# Fitting a minibinder to a cation efflux protein domain

This site asks a binder to cover nonpolar side chains while accommodating the glutamates, lysines and histidines scattered among them. Burial sheds water, which suits hydrocarbon but is costly for a polar group left without a partner. The target is an archaeal cation efflux protein cytoplasmic domain-containing protein, possibly just one domain of it, and the binder has 91 residues. All structures and binding effects here come from computation, not experiment.

Target: MEDDHDEIHLAMHREADELGKFASHLDISSTRPMTQEEVVRFLDELLYQITKECMEHGADLVGHVKAFLRSESGGMSASLIDINKRSNVTHDFSHGATFQEGDLTLHVIVHGIWDDVVKDCSLAAMARVFDQFEIKYEVLKFHYDTEKSIAHHYK

Starting binder: GISRLIEIILDFLDGYDIDESKPEDAFESGILRTAAARLILKMYPGEVELFNRLMAAETHEEGKQALREHRAAVLAAGADDVEPLPITPSR

Predicted structure:
Amino acid sequence: MEDDHDEIHLAMHREADELGKFASHLDISSTRPMTQEEVVRFLDELLYQITKECMEHGADLVGHVKAFLRSESGGMSASLIDINKRSNVTHDFSHGATFQEGDLTLHVIVHGIWDDVVKDCSLAAMARVFDQFEIKYEVLKFHYDTEKSIAHHYK
Amino acid sequence: GISRLIEIILDFLDGYDIDESKPEDAFESGILRTAAARLILKMYPGEVELFNRLMAAETHEEGKQALREHRAAVLAAGADDVEPLPITPSR
């Protein structure tokens, strides 16, 4: 019984180590105000291109490809679940509010490719999409501390 | 058995104080949910009740779709050869 807990915890840890993981936190800015619809299109294209790049390098779409945008105008969350469909995007922007600057967090969790490949794929897609939408960015950090034990997160 | 395995894993998922509005918590949640779901379905891909509980625990539609696709891939790869974890009294 107690040995089952330990074995399951270890097996989960091994499964987590087999996932390709990338997270990035950025400051972003546009040279002109963007409408909510324009920001939605930007996030949708970004997640699509990241996912497409990862899949072209051997990834399964298992887990999460997500973006979280925060600004004075509010926040947006985008998630891609099927590369052949648009991302699900939700937001709480005030009516009529525009976006010009804020921070963006990207999460990519896939299976089939390792972290360094996921990072390279994600950075390549980011460079293309940020250029396409004329959005400047500065990477503040890569990767959250995901090596904390499962016990550190358990309440 | 299988019920106990599910309870242990789902208690982990439910027991975390995850604030999905915080990116770092969402990332950890994504890793844990993906790992747990993949492990469960790797071991017992044909167990409908197990799959239904995983689907019920998953809060995001994209996560639900990932579970469906992973299960289908495991079943296609050889469900007859799946060996359960050495957990008693399951089986």

Each trial modifies the running best and is compared with it. Substitutions always refer to the binder.

## Helix 2 and the target's sheet

Trial 1 combines D17P and F27K, for a large predicted gain. Binder F27 lay against target F22, A23, H107, I109, Y144 and T146, and lysine keeps only A23 and H107. P17 loses the aspartate's marginal contact with target H153. The pose shifts, with binder R4 gaining a salt bridge to target D4. Proline may help by stiffening its loop, but neither substitution is isolated. Both enter the running best.

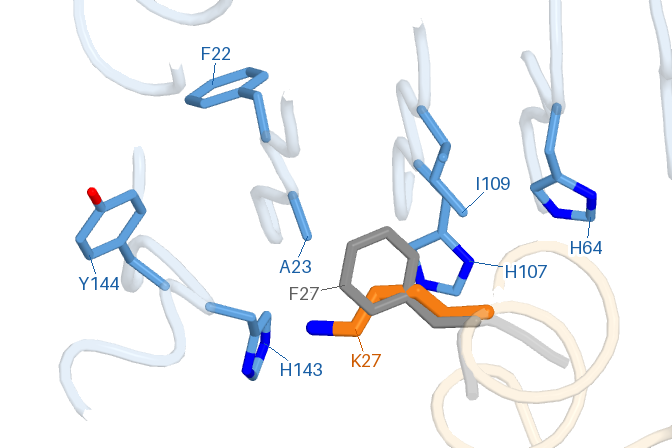
F27K near target A23, H107, I109 and Y144, with the old side chain gray, the new one orange and target residues blue. Here and below, any dashes link polar atoms that lie close in one sampled model; only those that persist from model to model count as bonds in the text.

In trial 2, R33Y with E58S scores far below the running best, and the complex cannot be modelled reliably. Binder R33 sat near the like charge of target K66, while E58 touched target I81 and hydrogen-bonded to N88 and, through backbone, K66. Shortening E58 or adding a ring at 33 may outweigh any relief of repulsion.

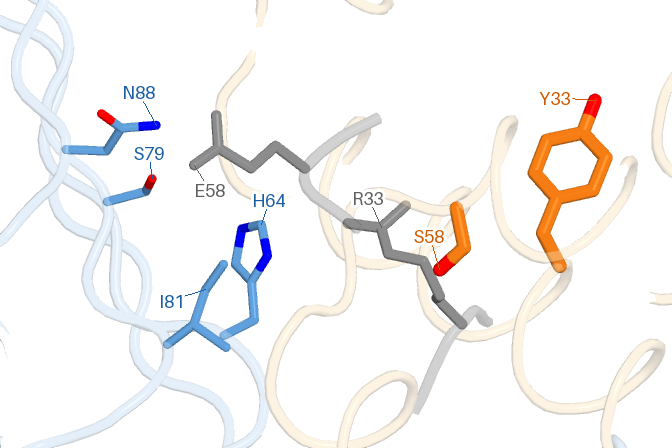
E58S and R33Y, overlaid on the earlier pose, near target H64, I81 and N88.

Trial 3, A26L plus I87Y, gives a much poorer predicted binder with no dependable pose. Binder A26 rested against target F68, and I87 against target E7 and A11. Both replacements are larger, so crowding is plausible at either spot.

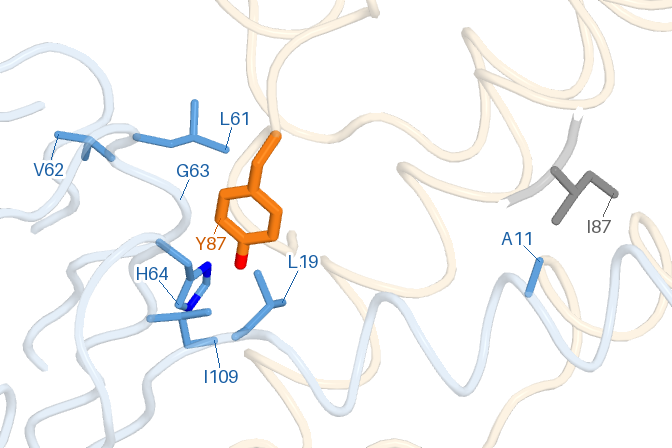
I87Y, overlaid on the earlier pose, with target A11, L19 and L61.

## The helical face and the binder's periphery

Trial 4 pairs I8Y with S90D and is predicted to be neutral, so neither is kept. Tyrosine preserves the isoleucine's contacts with target D4, H5, I8 and H9, suggesting room for a ring. D90 gives up the serine's contacts with target R14 and E18, and binder R4 loses its salt bridge.

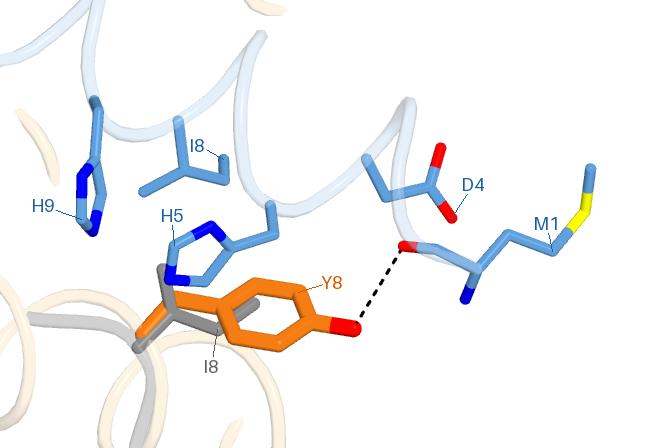
I8Y beside target D4, H5, I8 and H9.

V48T, in trial 5, leaves predicted affinity essentially unchanged and is dropped. Neither of these similarly shaped side chains makes lasting contact with the target from this spot on helix 3.

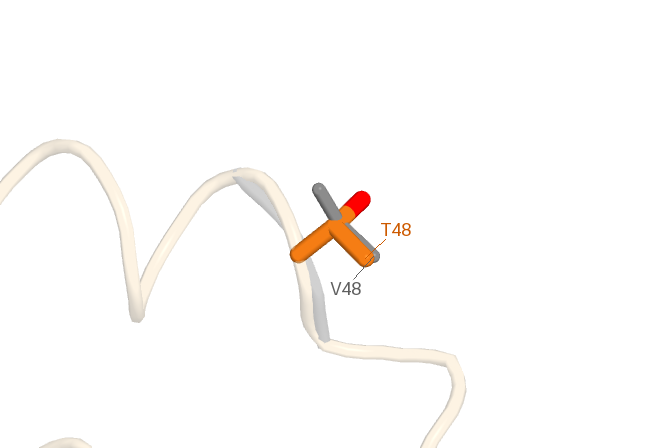
V48T, with the old binder overlaid on the new pose and no target residue close enough to draw.

With A35S, trial 6 scores level with the running best, which stays. Serine retains the alanine's contacts with target E15 and A16, reaches M12 and hydrogen-bonds to the A16 backbone. The new bond may merely repay the cost of taking a hydroxyl out of water.

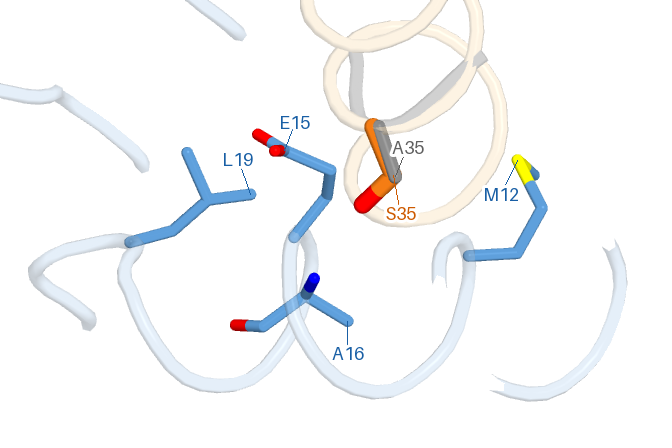
A35S among target M12, E15, A16 and L19.

Trial 7 introduces G30F and R38S, a large predicted loss that leaves the pose uncertain. Binder R38 formed a salt bridge with target E15, hydrogen-bonded to H111 and lay against L61, a span serine cannot cover. Phenylalanine may also be too bulky where G30 grazed target H64 and I109.

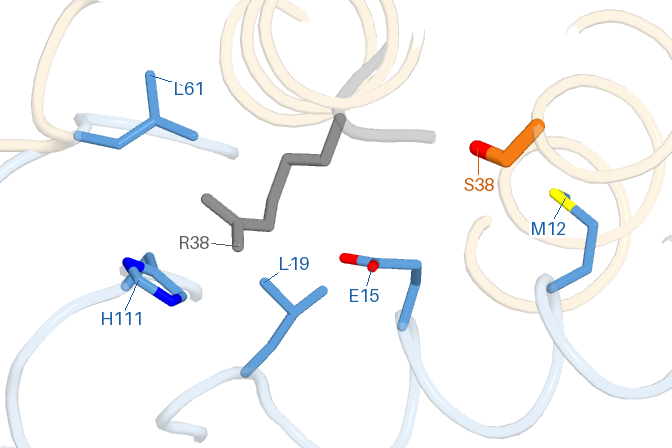
R38S, overlaid on the earlier pose, near target E15, L61 and H111.

In trial 8, E24R is predicted to be neutral and is not retained. Binder E24 only brushed target H107 and H143, and arginine finds no stable partner. Charge seems to matter little here.

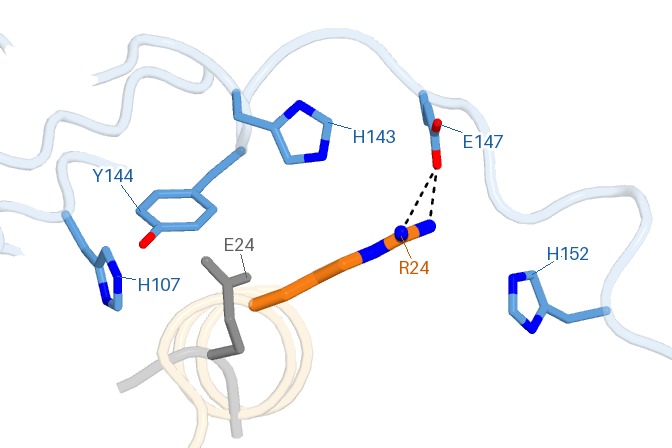
E24R near target H107, H143 and Y144.

Trial 9 tries E24N with R91L and scores about the same as the running best, so both are discarded. Asparagine loses the faint histidine contacts, and binder position 91 stays clear of the target with either side chain.

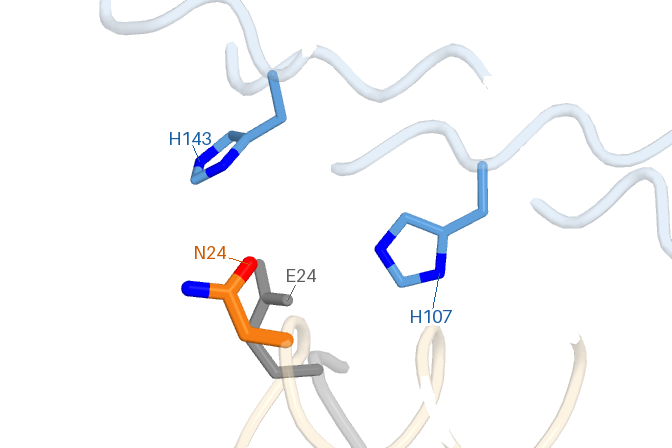
E24N near target H107 and H143.

E24I and F51V, in trial 10, bring no appreciable predicted change and are left behind. Binder I24 does not engage the target, and V51 loses the phenylalanine's contact with target L61. That contact may be dispensable, or offset by new ones from binder K27 and E28.

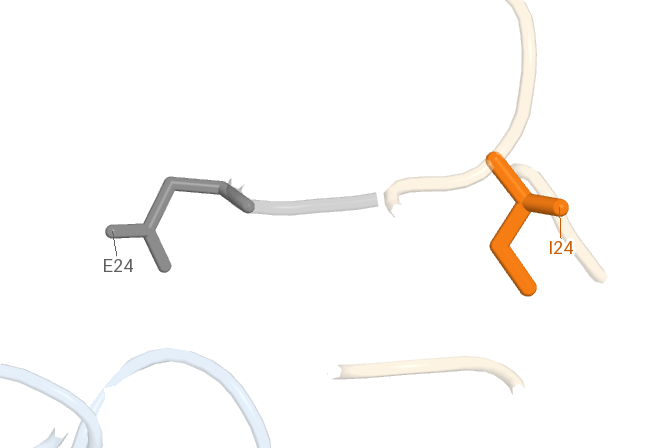
E24I, with the old binder overlaid on the new pose and no target residue within drawing range.

## Around the target's glutamates and backbone

Predicted affinity decreases sharply in trial 11, with K42H and R91H, and no trustworthy pose emerges. Binder K42 made a salt bridge with target E15, which a shorter, mostly uncharged histidine would struggle to keep. R91 had no lasting contact and tolerated leucine, making position 42 the likelier cause.

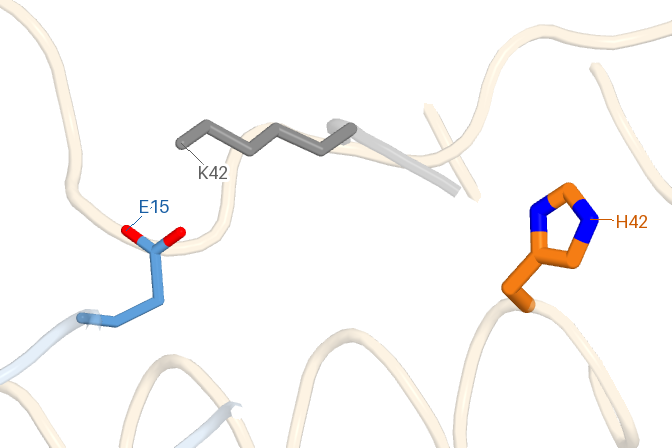
K42H, overlaid on the earlier pose, beside target E15.

Trial 12 makes M55K alone, and the result is a better predicted binder. Methionine lay against target L61 and G63. Lysine touches target I81 and hydrogen-bonds to the backbone of L61 and I81, while binder T34 gains contacts with target V62 and G63. Lysine offers a similarly long chain, but its ammonium tip can donate to backbone carbonyls, which probably explains the gain. K55 joins the running best.

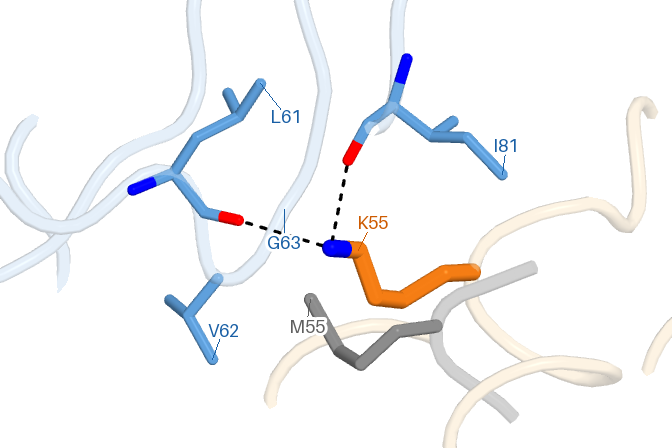
M55K beside target L61, V62, G63 and I81.

In trial 13, R38G with P89A is predicted to be deleterious. Glycine forfeits the arginine's salt bridges to target E15 and E18 and its hydrogen bond to H111, and may loosen helix 2. Binder K55 also loses its bond to target L61. Binder P89 only skimmed target R14, so position 38 probably matters more.

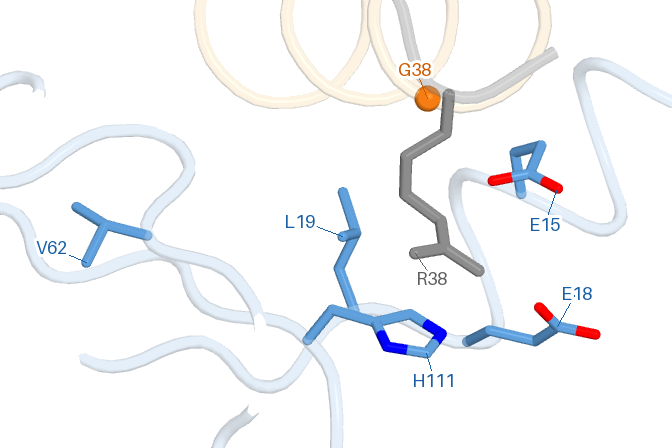
R38G near target E15, E18 and H111.

Trial 14, L5S plus F12W, scores below the running best. Serine retains little of the leucine's contact with target I8. Tryptophan keeps the phenylalanine's contacts with target H9 and M12 but loses H13, and binder K55 again lets go of target L61. Either substitution could spoil the nonpolar fit of helix 1.

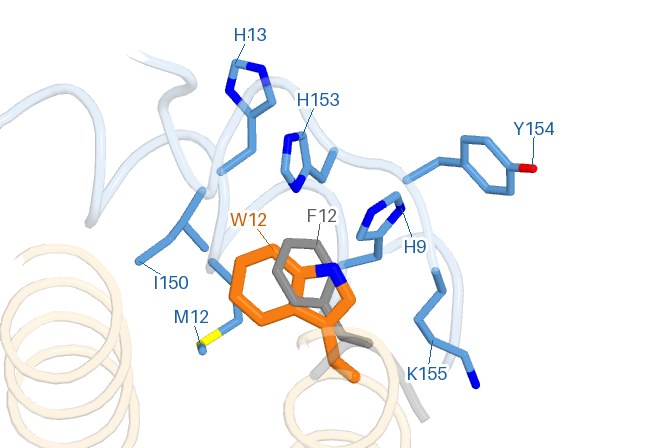
F12W beside target H9, M12 and H13.

Combining I8Y and K55L in trial 15 produces a large predicted loss, with no reliable pose. Binder I8 contacted target H5, I8 and H9, but tyrosine was tolerated there in trial 4. Suspicion therefore falls on leucine, whose side chain cannot replace the lysine's hydrogen bonds to the target backbone.

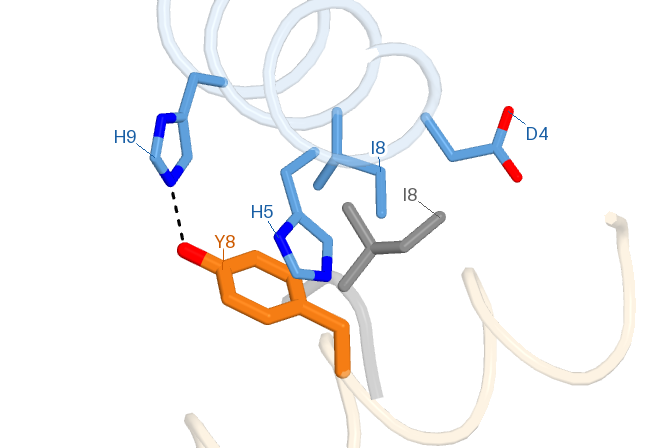
I8Y with target D4, H5, I8 and H9.

## The binder's tail and the middle of helix 2

T88R, in trial 16, is predicted to be neutral and is not adopted. Binder T88 hardly reached target R14, and arginine makes no persistent contact, presumably leaving its charge in solvent.

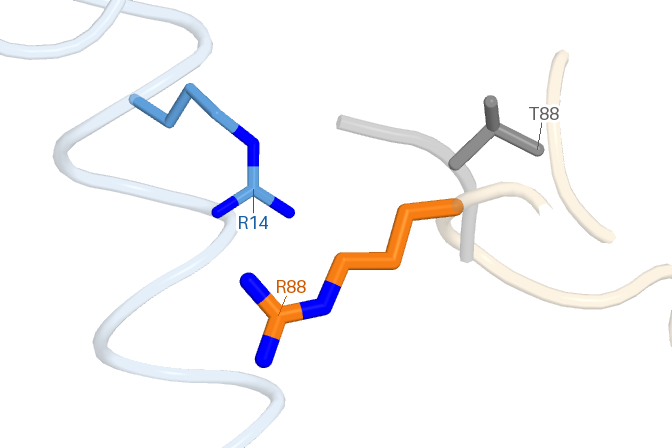
T88R near target R14.

Trial 17 brings K27F and G30D, and predicted affinity increases. The restored phenylalanine adds target I109 and Y144 to the lysine's contacts with A23 and H107. Where glycine scarcely met the target, D30 lies against target H64 and forms a salt bridge with K66. Both changes make chemical sense, though their shares cannot be separated, and both enter the running best. The result also cautions against crediting K27 for trial 1.

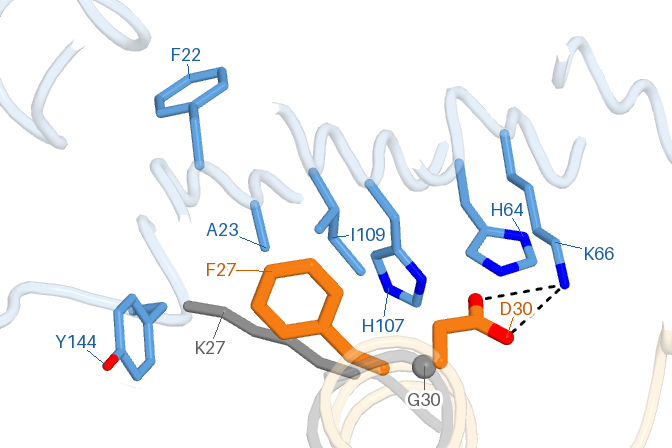
K27F and G30D with target A23, H64, K66, H107, I109 and Y144.

Trial 18 tests I8N with R38Y and gives a poorer predicted binder. Tyrosine touches target L19, L61 and H111, but lacks the arginine's salt bridge to E15 and hydrogen bond to H111. Asparagine loses contact with target D4 and puts a polar group against target I8. Either could contribute, although every variant lacking binder R38 has fared worse.

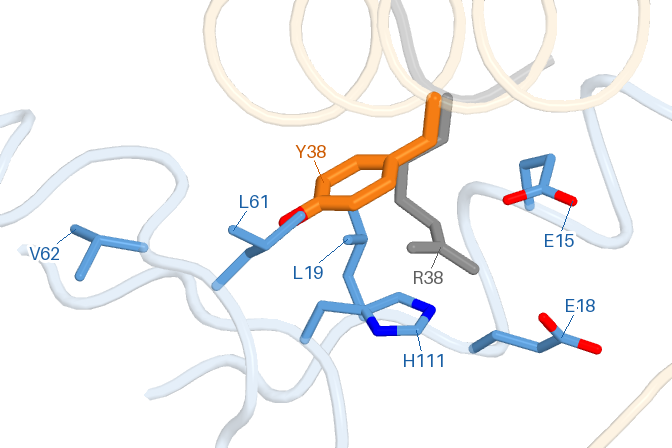
R38Y among target E15, L19, L61 and H111.

## The whole interface

The best design is that of trial 17, carrying D17P, G30D and M55K, with position 27 back to phenylalanine. It scores far above the start and has a confidently predicted interface.

Final binder: GISRLIEIILDFLDGYPIDESKPEDAFESDILRTAAARLILKMYPGEVELFNRLKAAETHEEGKQALREHRAAVLAAGADDVEPLPITPSR

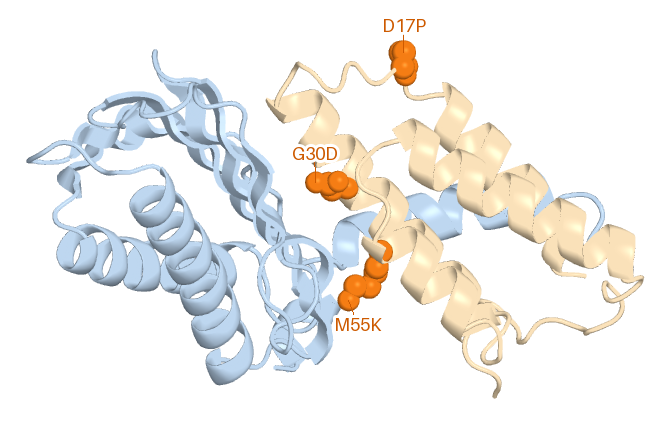
The final complex, with the target pale blue, the binder pale orange and side chains that differ from the start as orange spheres.

The predictions favor nonpolar binder residues against the target's helix: L5 and I8 on target I8, and F12, A36 and L39 around target M12. On the sheet, binder F27 and I31 cover target I109 and its neighbours.

Around these, the models favor charges with specific partners. Binder R38 and K42 supply long positive side chains for target E15, and D30 supplies a short acid for target K66. Binder K55 donates hydrogen bonds to the target backbone, at V62 and I81 in the final model, and is the only substitution shown to give a predicted gain by itself. Proline at 17 is worth keeping, though its own role is unresolved.

The predictions argue against removing the positive charge at binder 38, 42 or 55. They also suggest caution with extra bulk at 12, 26, 30, 33 or 87 and with polar residues at 5 or 8, although all this evidence comes from paired substitutions. The changes tried at 24, 35, 48 and 88 offer no predicted benefit.